# Substitutions in an antibody Fv against a type VI secretion protein

The target is a type VI secretion protein from Budviciaceae: MTLSACAFMPPHVAMSSIELSVTDKANDGKPLNVDFVAVRSEKLVQKIEALTASQWFEQKQQILKENPGNLIVWPVKMLPGSQITVKDVPISGKPADSLILFAGYKSKGAHRLVLNDIRHPKLELRDDDVYLFDD

The starting Fv, numbered sequentially along each chain: VH: QVQLVQSGAEVKKPGSSVKVSCKASGGTFSDYGTHWVRQAPGQGLEWMGGIFPSIEMTDYNQRFKGRVTITADESTSTAYMELSSLRSEDTAVYYCARHWLISISGEEDDYWGQGTLVTVSS VL: DIVMTQTPLSLSVTPGQPASISCRSSQSATGNGVVTFLHWYLQKPGQSPQLLIYFISYRASGVPDRFSGSGSGTDFTLKISRVEAEDVGVYYCMQDNGYRLTFGQGTKLEIK

The two are predicted to dock like this:
């Protein structure tokens, strides 16, 4: 990004489409909650990006209550073995300083991806973690 | 367990407005869209619109063309539907339904209120 | 706008006999780039609609296995292998694209 363009335009969600696939054995065969979290406050970004997915889902309601208007959450629930393509992501273009994915695996791990500036991520929800395949 | 409780039946005159409430008890408000669906006597289900606070989105069926306004109050877990310029053909049962924004599981993601009868008569 | 067309609009079935309801979408799910989910609802007399089948073929909790759903693209089917008296009501298919809902006209099932 050029300094002059970025300095005068509010940051926003760049993601406009996704491809999301889930392996047959993902999350021990249980449904996976995936939250796409757009954060509107630079101060809040550091806090949210430090969370694991487990911490995010445990603290989600309290964080939203304490920070009204500062978070946009696009929840997606997936079954193992399924695949979707969403070409008109509803949060695209909304103001945000960061876009963070949390995948609700039961296993240990951060299960978190920072998706800033990625327009068309291809996401694979594998057995025990989520992987990004976009340039 | 989530329950959706709607406001009581109303009798209205043509040309007036009605505002129906839908309060969720239990569960999480941010994981759902709230939809409004009506059913005229002897007729099928007709989607009116929905509100999705977590993504700051509200969408409407064009058939109502600016007569419907859907809002939500997150602090009370309550959604509202207001229909203006009422006509006799707006006599219907109005349902709210909470639906996960994108879900392929269907489990625990679909709840309906009890319905609110709105009668429009002179 | 998507139109969902159900056939038949009315069924009269002898208990123990099978029933089949078709649902057709006017548009393929691939046309707008949003995943389209196809669900079936049952509205029993005097009740709110209840989810019966989600994502084409998955039964909602507590739904007996005599109900099954199938289909792809624009054509979907709900089957009841053996109709029982408690199955009376109106069946709706519903297509959603993540935030908009479209219902079929409904199919009224009665016991002969």
């Amino acid at each position: 990004m050029t300094l002059s363009a970025c300095a005068f335009m509010p940051p926003h969600v760049a993601m406009s489409s996704i491809e999301l696939s889930v392996t047959d054995k993902a999350n021990d065969g249980k449904p996976l909650n995936v939250d796409f979290v757009a954060v509107r406050s630079e101060k809040l970004v550091q806090k949210i990006e430090a969370l694991t997915a487990s911490q995010w889902f445990e603290q989600k309601q309290q964080i939203l209550k304490e920070n009204p208007g500062n978070l946009i959450v696009w929840p997606v629930k997936m079954l193992p073995g399924s695949q979707i393509t969403v070409k008109d992501v509803p949060i695209s273009g909304k103001p945000a300083d960061s876009l963070i994915l949390f995948a609700g695996y039961k296993s240990k791990g951060a299960h978190r991806l920072v998706l800033n500036d990625i327009r068309h991520p291809k996401l694979e929800l594998r057995d025990d973690d989520v992987y990004l395949f976009d340039d | 367990q989530v329950q959706l409780v709607q406001s009581g039946a109303e009798v209205k005159k043509p040309g007036s407005s009605v505002k129906v409430s839908c309060k969720a008890s239990g569960g999480t408000f941010s994981d759902y869209g709230t939809h409004w669906v009506r059913q005229a006597p002897g007729q099928g289900l007709e989607w009116m619109g929905g509100i999705f606070p977590s993504i700051e989105m509200t969408d409407y069926n064009q058939r109502f063309k600016g007569r419907v306004t859907i809002t939500a109050d997150e602090s009370t877990s309550t959604a509202y539907m207001e229909l203006s310029s009422l006509r006799s053909e707006d006599t219907a049962v109005y349902y709210c339904a909470r639906h996960w924004l994108i879900s392929i599981s269907g489990e625990e993601d679909d709840y309906w209120g009890q319905g609110t009868l709105v009668t429009v008569s002179s | 706008d998507i139109v969902m067309t159900q056939t038949p609009l009315s069924l009269s079935v002898t208990p123990g006999q099978p029933a089949s309801i078709s649902c057709r979408s006017s548009q393929s799910a691939t046309g707008n780039g949003v995943v389209t989910f196809l669900h079936w609802y049952l509205q029993k007399p005097g009740q709110s609609p209840q989810l019966l089948i989600y994502f084409i073929s998955y039964r909602a909790s507590g739904v007996p296995d005599r109900f099954s759903g199938s289909g792809s693209g624009t054509d979907f089917t709900l089957k009841i292998s053996r109709v029982e008296a408690e199955d009376v009501g109106v069946y709706y298919c519903m297509q959603d694209n993540g935030y908009r809902l479209t219902f079929g006209q409904g199919t009224k099932l009665e016991i002969k």

All structures and outcomes here are computed predictions, untested by experiment.

## Heavy-chain Ile104→Glu / light-chain Val34→His

Q: Heavy-chain Ile104 grazes target Leu79, and light-chain Val34 grazes target Thr85. What do more polar side chains do here?

A: The variant ranks lower and is dropped. The pose shifts, with Glu104 lying against target Phe57 and making a backbone hydrogen bond to Lys106. Contacts with target Trp74 and Lys94 disappear, which may outweigh the gains.

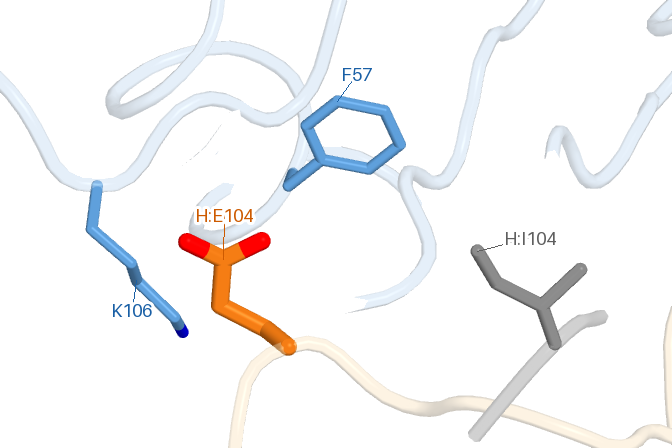
Heavy-chain Ile104→Glu, with the old side chain (gray) overlaid on the new (orange) near target Phe57 and Lys106 (blue). The close-ups each come from a single predicted structure, whose polar contacts are dashed; the text follows the consensus of the predictions, so the two can differ.

## Heavy-chain Ile102→Met

Q: Ile102, in CDR-H3, rests on target Trp74 and Val76. How does methionine compare?

A: It is predicted to strengthen binding, and this variant becomes the parent sequence. Met102 still meets target Val76 and adds a main-chain hydrogen bond with Lys77, while light-chain Tyr99 gains a hydrogen bond to target Trp74. An unbranched side chain may help the loop settle against this strand.

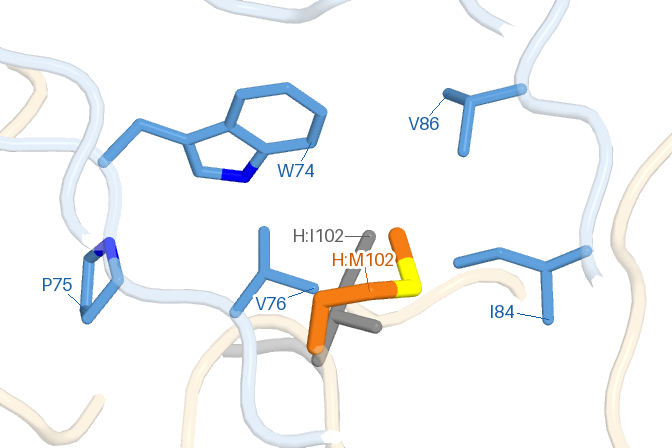
Heavy-chain Ile102→Met beside target Trp74, Val76 and Val86.

## Heavy-chain Ser105→Gly/Gly106→Leu/Asp110→Glu / light-chain Val34→Gly

Q: Heavy-chain Ser105 touches target Lys77, and light-chain Val34 brushes target Thr85 and Lys87; the other two make no lasting contact. What happens when all four change?

A: The result ranks higher and is the new parent sequence. Leu106 lies against target Pro31, Lys77, Met78 and Leu79. Heavy-chain Met102 reaches target Val86, and heavy-chain Ile104 pairs its backbone with target Leu79. Covering this largely nonpolar patch probably helps, though the step isolates no single substitution.

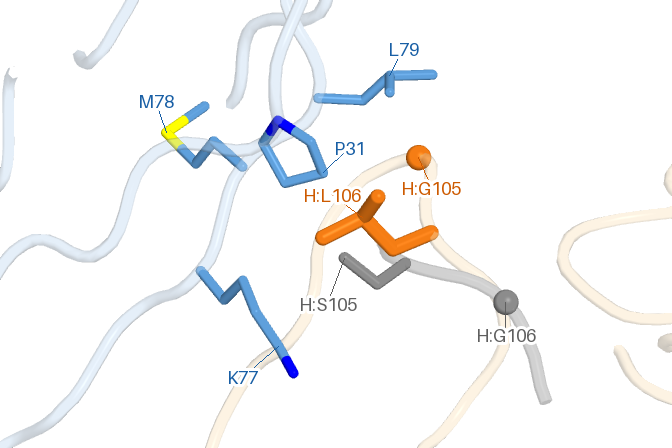
Heavy-chain Ser105→Gly/Gly106→Leu with target Pro31, Lys77, Met78 and Leu79.

## Heavy-chain Asp31→Tyr/Ser103→Tyr / light-chain Val35→Tyr/Phe37→Met

Q: Heavy-chain Asp31 forms a salt bridge with target Lys60, heavy-chain Ser103 skims target Lys77, and both light-chain residues touch target Ile84. How do the replacements fare?

A: They rank far lower and are discarded. Tyr31 hydrogen-bonds to target Lys60 but cannot pair with its charge, and the other three make no steady contact. Losing the salt bridge and the light-chain packing is a likely cause.

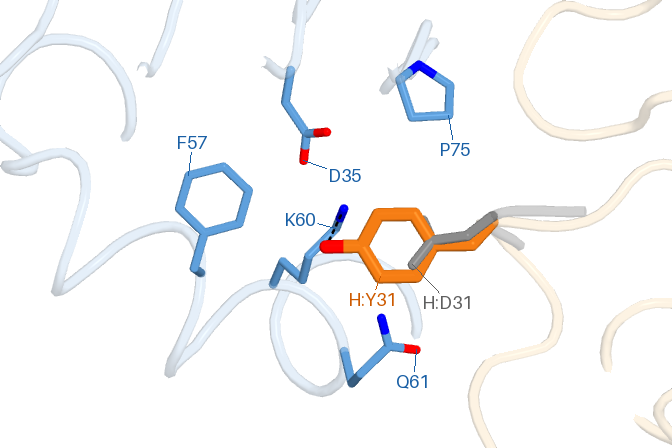
Heavy-chain Asp31→Tyr near target Lys60, Gln61 and Pro75.

## Heavy-chain Ile55→Leu/Ile104→Ala / light-chain Asn32→Gly/Tyr99→Leu

Q: The heavy-chain isoleucines pack against target Trp74, Pro90, Ile91, Met78 and Ile84, while the light-chain pair meets target Thr85, Lys87, Trp74 and Pro90. What follows from replacing them?

A: Predicted binding weakens greatly, so the parent sequence stays. In a shifted pose, Leu55 loses target Ile91 and Lys94, Ala104 loses its backbone pairing, and the light-chain pair retains little contact. The cost is probably shared.

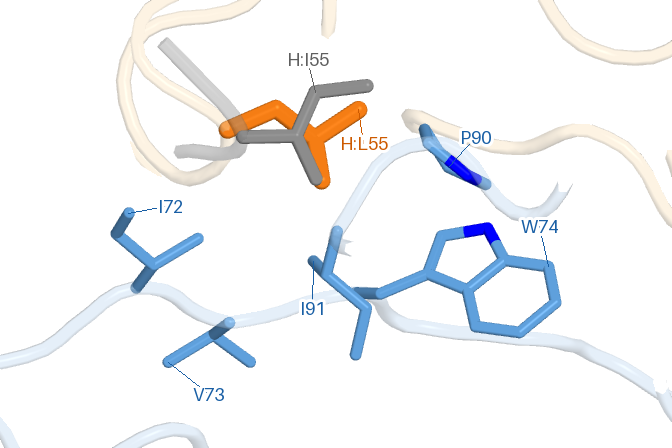
Heavy-chain Ile55→Leu among target Trp74, Pro90 and Ile91.

## Heavy-chain Asp31→Thr/Ile55→Asn/Gly105→Pro/Leu106→Val

Q: These residues supply the salt bridge to target Lys60 and packing around target Trp74 and Leu79. What does changing them together do?

A: The variant ranks far lower and is set aside. No reliable pose emerges, so contacts cannot explain the result. Lost charge, reduced nonpolar surface and a proline-constrained loop are all plausible causes.

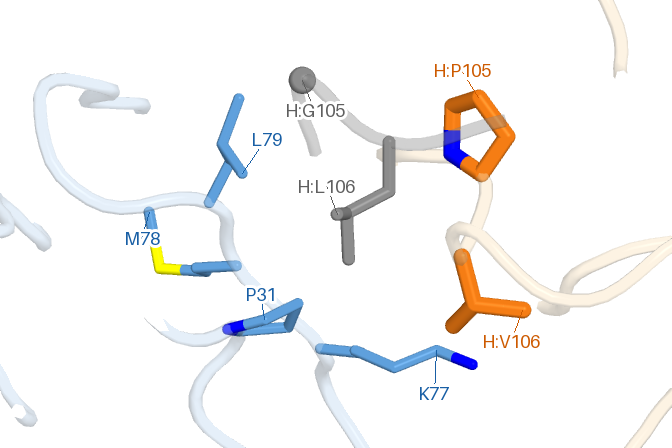
Heavy-chain Gly105→Pro/Leu106→Val overlaid on the earlier pose, near target Pro31 and Leu79.

## Heavy-chain Ser54→Trp/Trp100→Ser/Ile104→Met/Asp109→Trp

Q: All four line the target stretch from Val73 to Leu79, with heavy-chain Asp109 pairing with the charge of target Lys77. What comes of redistributing their bulk?

A: The ranking is much lower, and nothing is kept. The model cannot place this antibody with confidence. Crowding near the strand and removal of the salt bridge could both contribute.

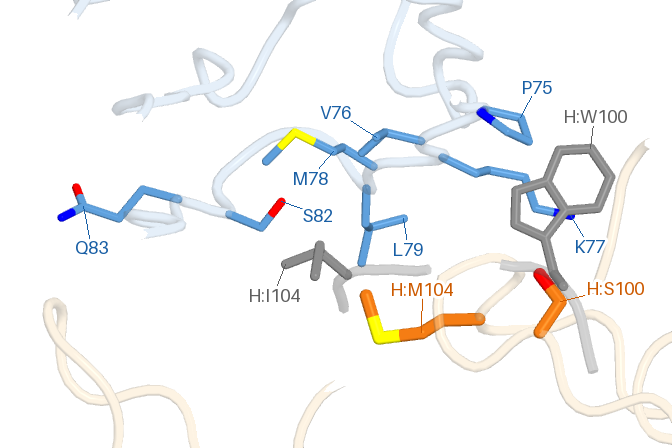
Heavy-chain Trp100→Ser/Ile104→Met overlaid on the earlier pose, near target Pro75, Lys77 and Met78.

## Light-chain Asn97→Thr

Q: Asn97, in CDR-L3, has no lasting contact with the target. What does threonine do there?

A: The ranking is about the same, and the parent sequence is retained. Heavy-chain Asp31 picks up contact with target Pro75, but Thr97 stays off the interface, which probably explains the neutral result.

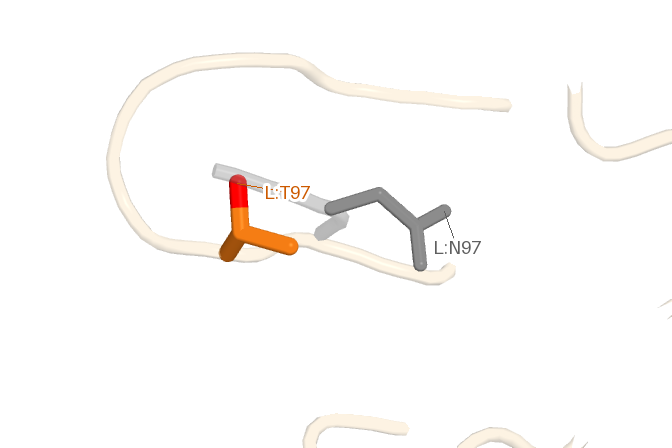
Light-chain Asn97→Thr, with no target residue near enough to draw.

## Light-chain Gly34→Thr/Tyr58→Asn

Q: Neither residue steadily touches the target in the parent sequence. How does this pair of substitutions fare?

A: It ranks higher, and both enter the parent sequence. Thr34 just brushes target Gln83 and Ile84, while Asn58 makes no lasting contact. Such faint contacts do not explain the gain.

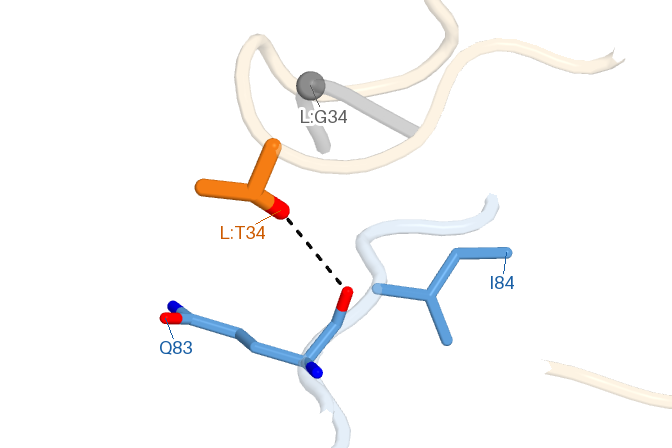
Light-chain Gly34→Thr beside target Gln83 and Ile84.

## Heavy-chain Glu56→Gly

Q: Glu56, in CDR-H2, forms a salt bridge with target Arg40, leans on Ile72 and makes a backbone hydrogen bond to Lys94. What happens without its side chain?

A: The substitution is predicted to weaken binding and is dropped. Gly56 only grazes target Lys94. This isolated change suggests that the glutamate's charge and packing matter, though glycine may also loosen the loop.

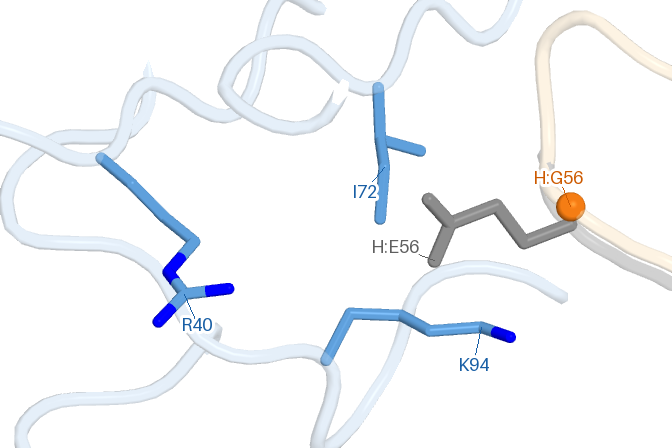
Heavy-chain Glu56→Gly with target Arg40, Ile72 and Lys94.

## Heavy-chain Met102→Ala/Ile104→Ala

Q: Met102 covers target Trp74, Val76 and Val86, while Ile104 covers target Met78 and Ile84. How do alanines compare?

A: They rank far lower, leaving the parent sequence unchanged. Both keep their backbone hydrogen bonds, but their packing shrinks to target Val76 and Met78. Backbone pairing apparently needs the support of larger nonpolar side chains.

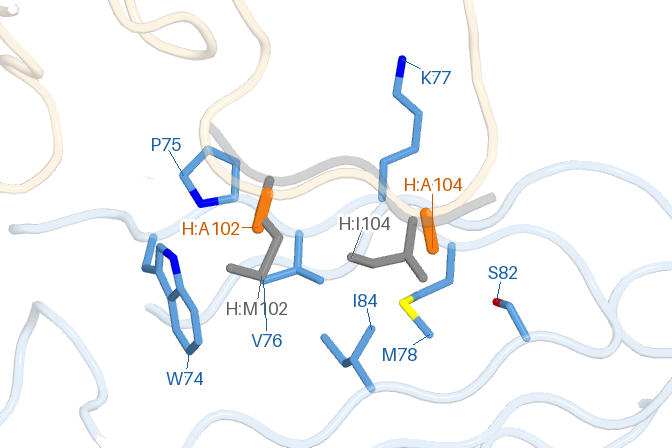
Heavy-chain Met102→Ala/Ile104→Ala facing target Trp74, Val76, Met78 and Ile84.

## Heavy-chain Thr28→Asn/Leu106→Phe

Q: Thr28 touches target Gln61, and Leu106 sits against target Pro31, Lys77 and Leu79. What do an amide and an aromatic ring bring?

A: The variant ranks lower and is not kept. Both positions retain their partners and Phe106 adds target Met78, while light-chain Val35 loses target Ile84. These small differences offer no clear explanation.

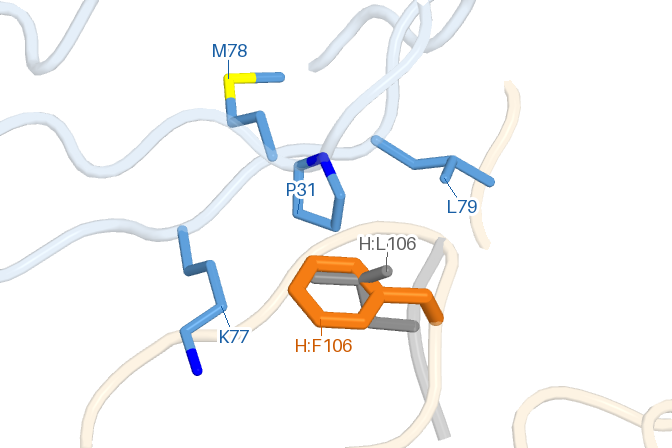
Heavy-chain Leu106→Phe with target Pro31, Lys77, Met78 and Leu79.

## Heavy-chain Trp100→Phe/Met102→Ala/Ile104→Ala / light-chain Thr34→Val

Q: Heavy-chain Trp100 rests on target Pro75 and Lys77, and light-chain Thr34 skims target Gln83 and Ile84. What if they change alongside the same alanine pair?

A: Binding is predicted to be much weaker, and the parent sequence stands. Phe100 keeps the tryptophan's partners, but the alanines miss target Ile84 and Val86 and lose some backbone pairing. Since that pair ranks far lower by itself, it is the likeliest cause.

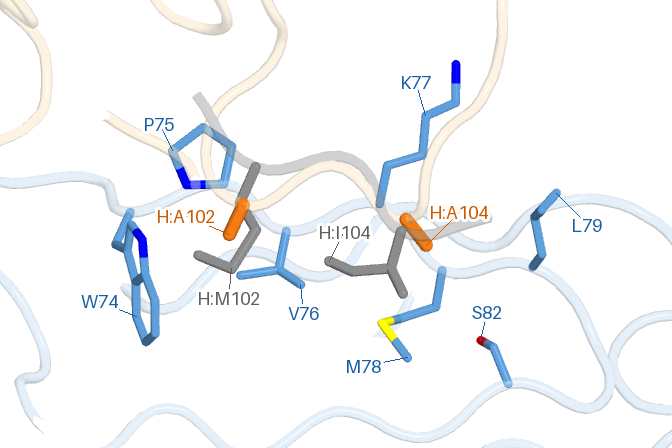
Heavy-chain Met102→Ala/Ile104→Ala along target Trp74 to Leu79.

## Heavy-chain Ser54→Thr/Gly105→Tyr/Glu108→Asp / light-chain Gly31→Asp

Q: Heavy-chain Ser54 hydrogen-bonds to the backbone of target Val73, and heavy-chain Gly105 grazes target Leu79; the others lack steady contacts. What is the combined effect?

A: This step ranks lower and is discarded. Thr54 preserves the hydrogen bonds, and Tyr105 meets target Lys77 and Leu79. However, heavy-chain Ile104 loses target Ile84 and its backbone bond to Leu79, and heavy-chain Leu106 leaves target Pro31. The loop may be displaced, though no one substitution can be blamed.

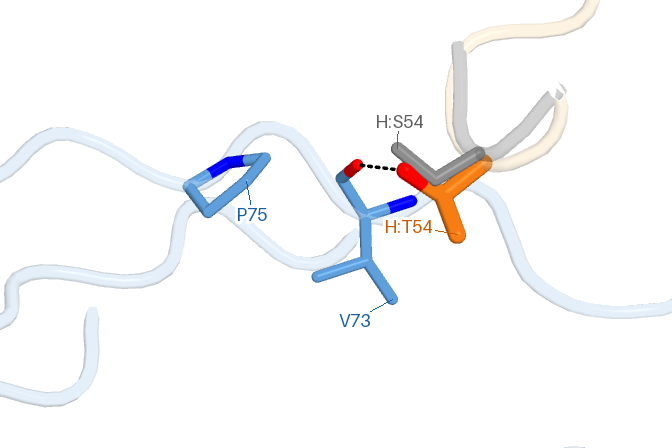
Heavy-chain Ser54→Thr beside target Val73 and Pro75.

## What this target wants from a binder

The best design carries heavy-chain Ile102→Met/Ser105→Gly/Gly106→Leu/Asp110→Glu and light-chain Val34→Thr/Tyr58→Asn. It ranks far higher than the start, with a confidently predicted interface.

Its sequence: VH: QVQLVQSGAEVKKPGSSVKVSCKASGGTFSDYGTHWVRQAPGQGLEWMGGIFPSIEMTDYNQRFKGRVTITADESTSTAYMELSSLRSEDTAVYYCARHWLMSIGLEEDEYWGQGTLVTVSS VL: DIVMTQTPLSLSVTPGQPASISCRSSQSATGNGTVTFLHWYLQKPGQSPQLLIYFISNRASGVPDRFSGSGSGTDFTLKISRVEAEDVGVYYCMQDNGYRLTFGQGTKLEIK

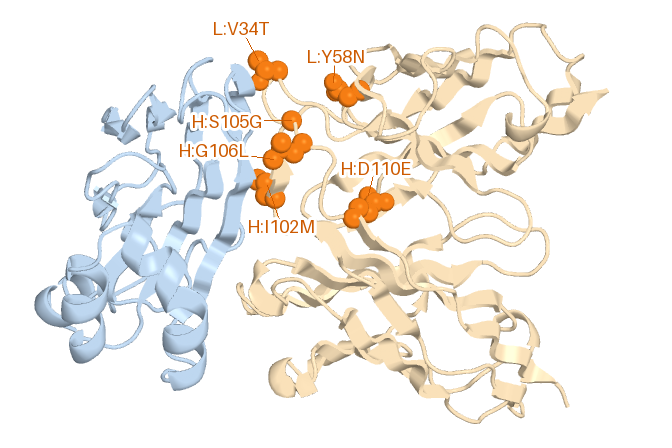
The final complex, with the target pale blue, the binder pale orange and changed side chains as orange spheres.

The predictions favor a CDR-H3 that pairs its backbone with target Lys77 and Leu79 and covers the surrounding surface with sizeable nonpolar side chains. On the heavy chain, that means flexible Met102, aliphatic Ile104 and Leu106, and aromatic Trp100.

Around this core, they favor acidic heavy-chain Asp31, Glu56 and Asp109 opposite target Lys60, Arg40 and Lys77, respectively. Small, polar heavy-chain Ser54 bonds to target Val73, and nonpolar heavy-chain Ile55 fills the patch around target Trp74 and Pro90. Light-chain Val35 and Phe37 cover target Ile84, while light-chain Tyr99 hydrogen-bonds to target Trp74.

The clearest things to avoid, by these predictions, are trimming heavy-chain positions 102 and 104 together to alanine and removing the heavy-chain Glu56 side chain. Extra aromatic bulk at heavy-chain positions 31, 54, 105, 106 and 109 also appears only in lower-ranking variants, though always alongside other substitutions.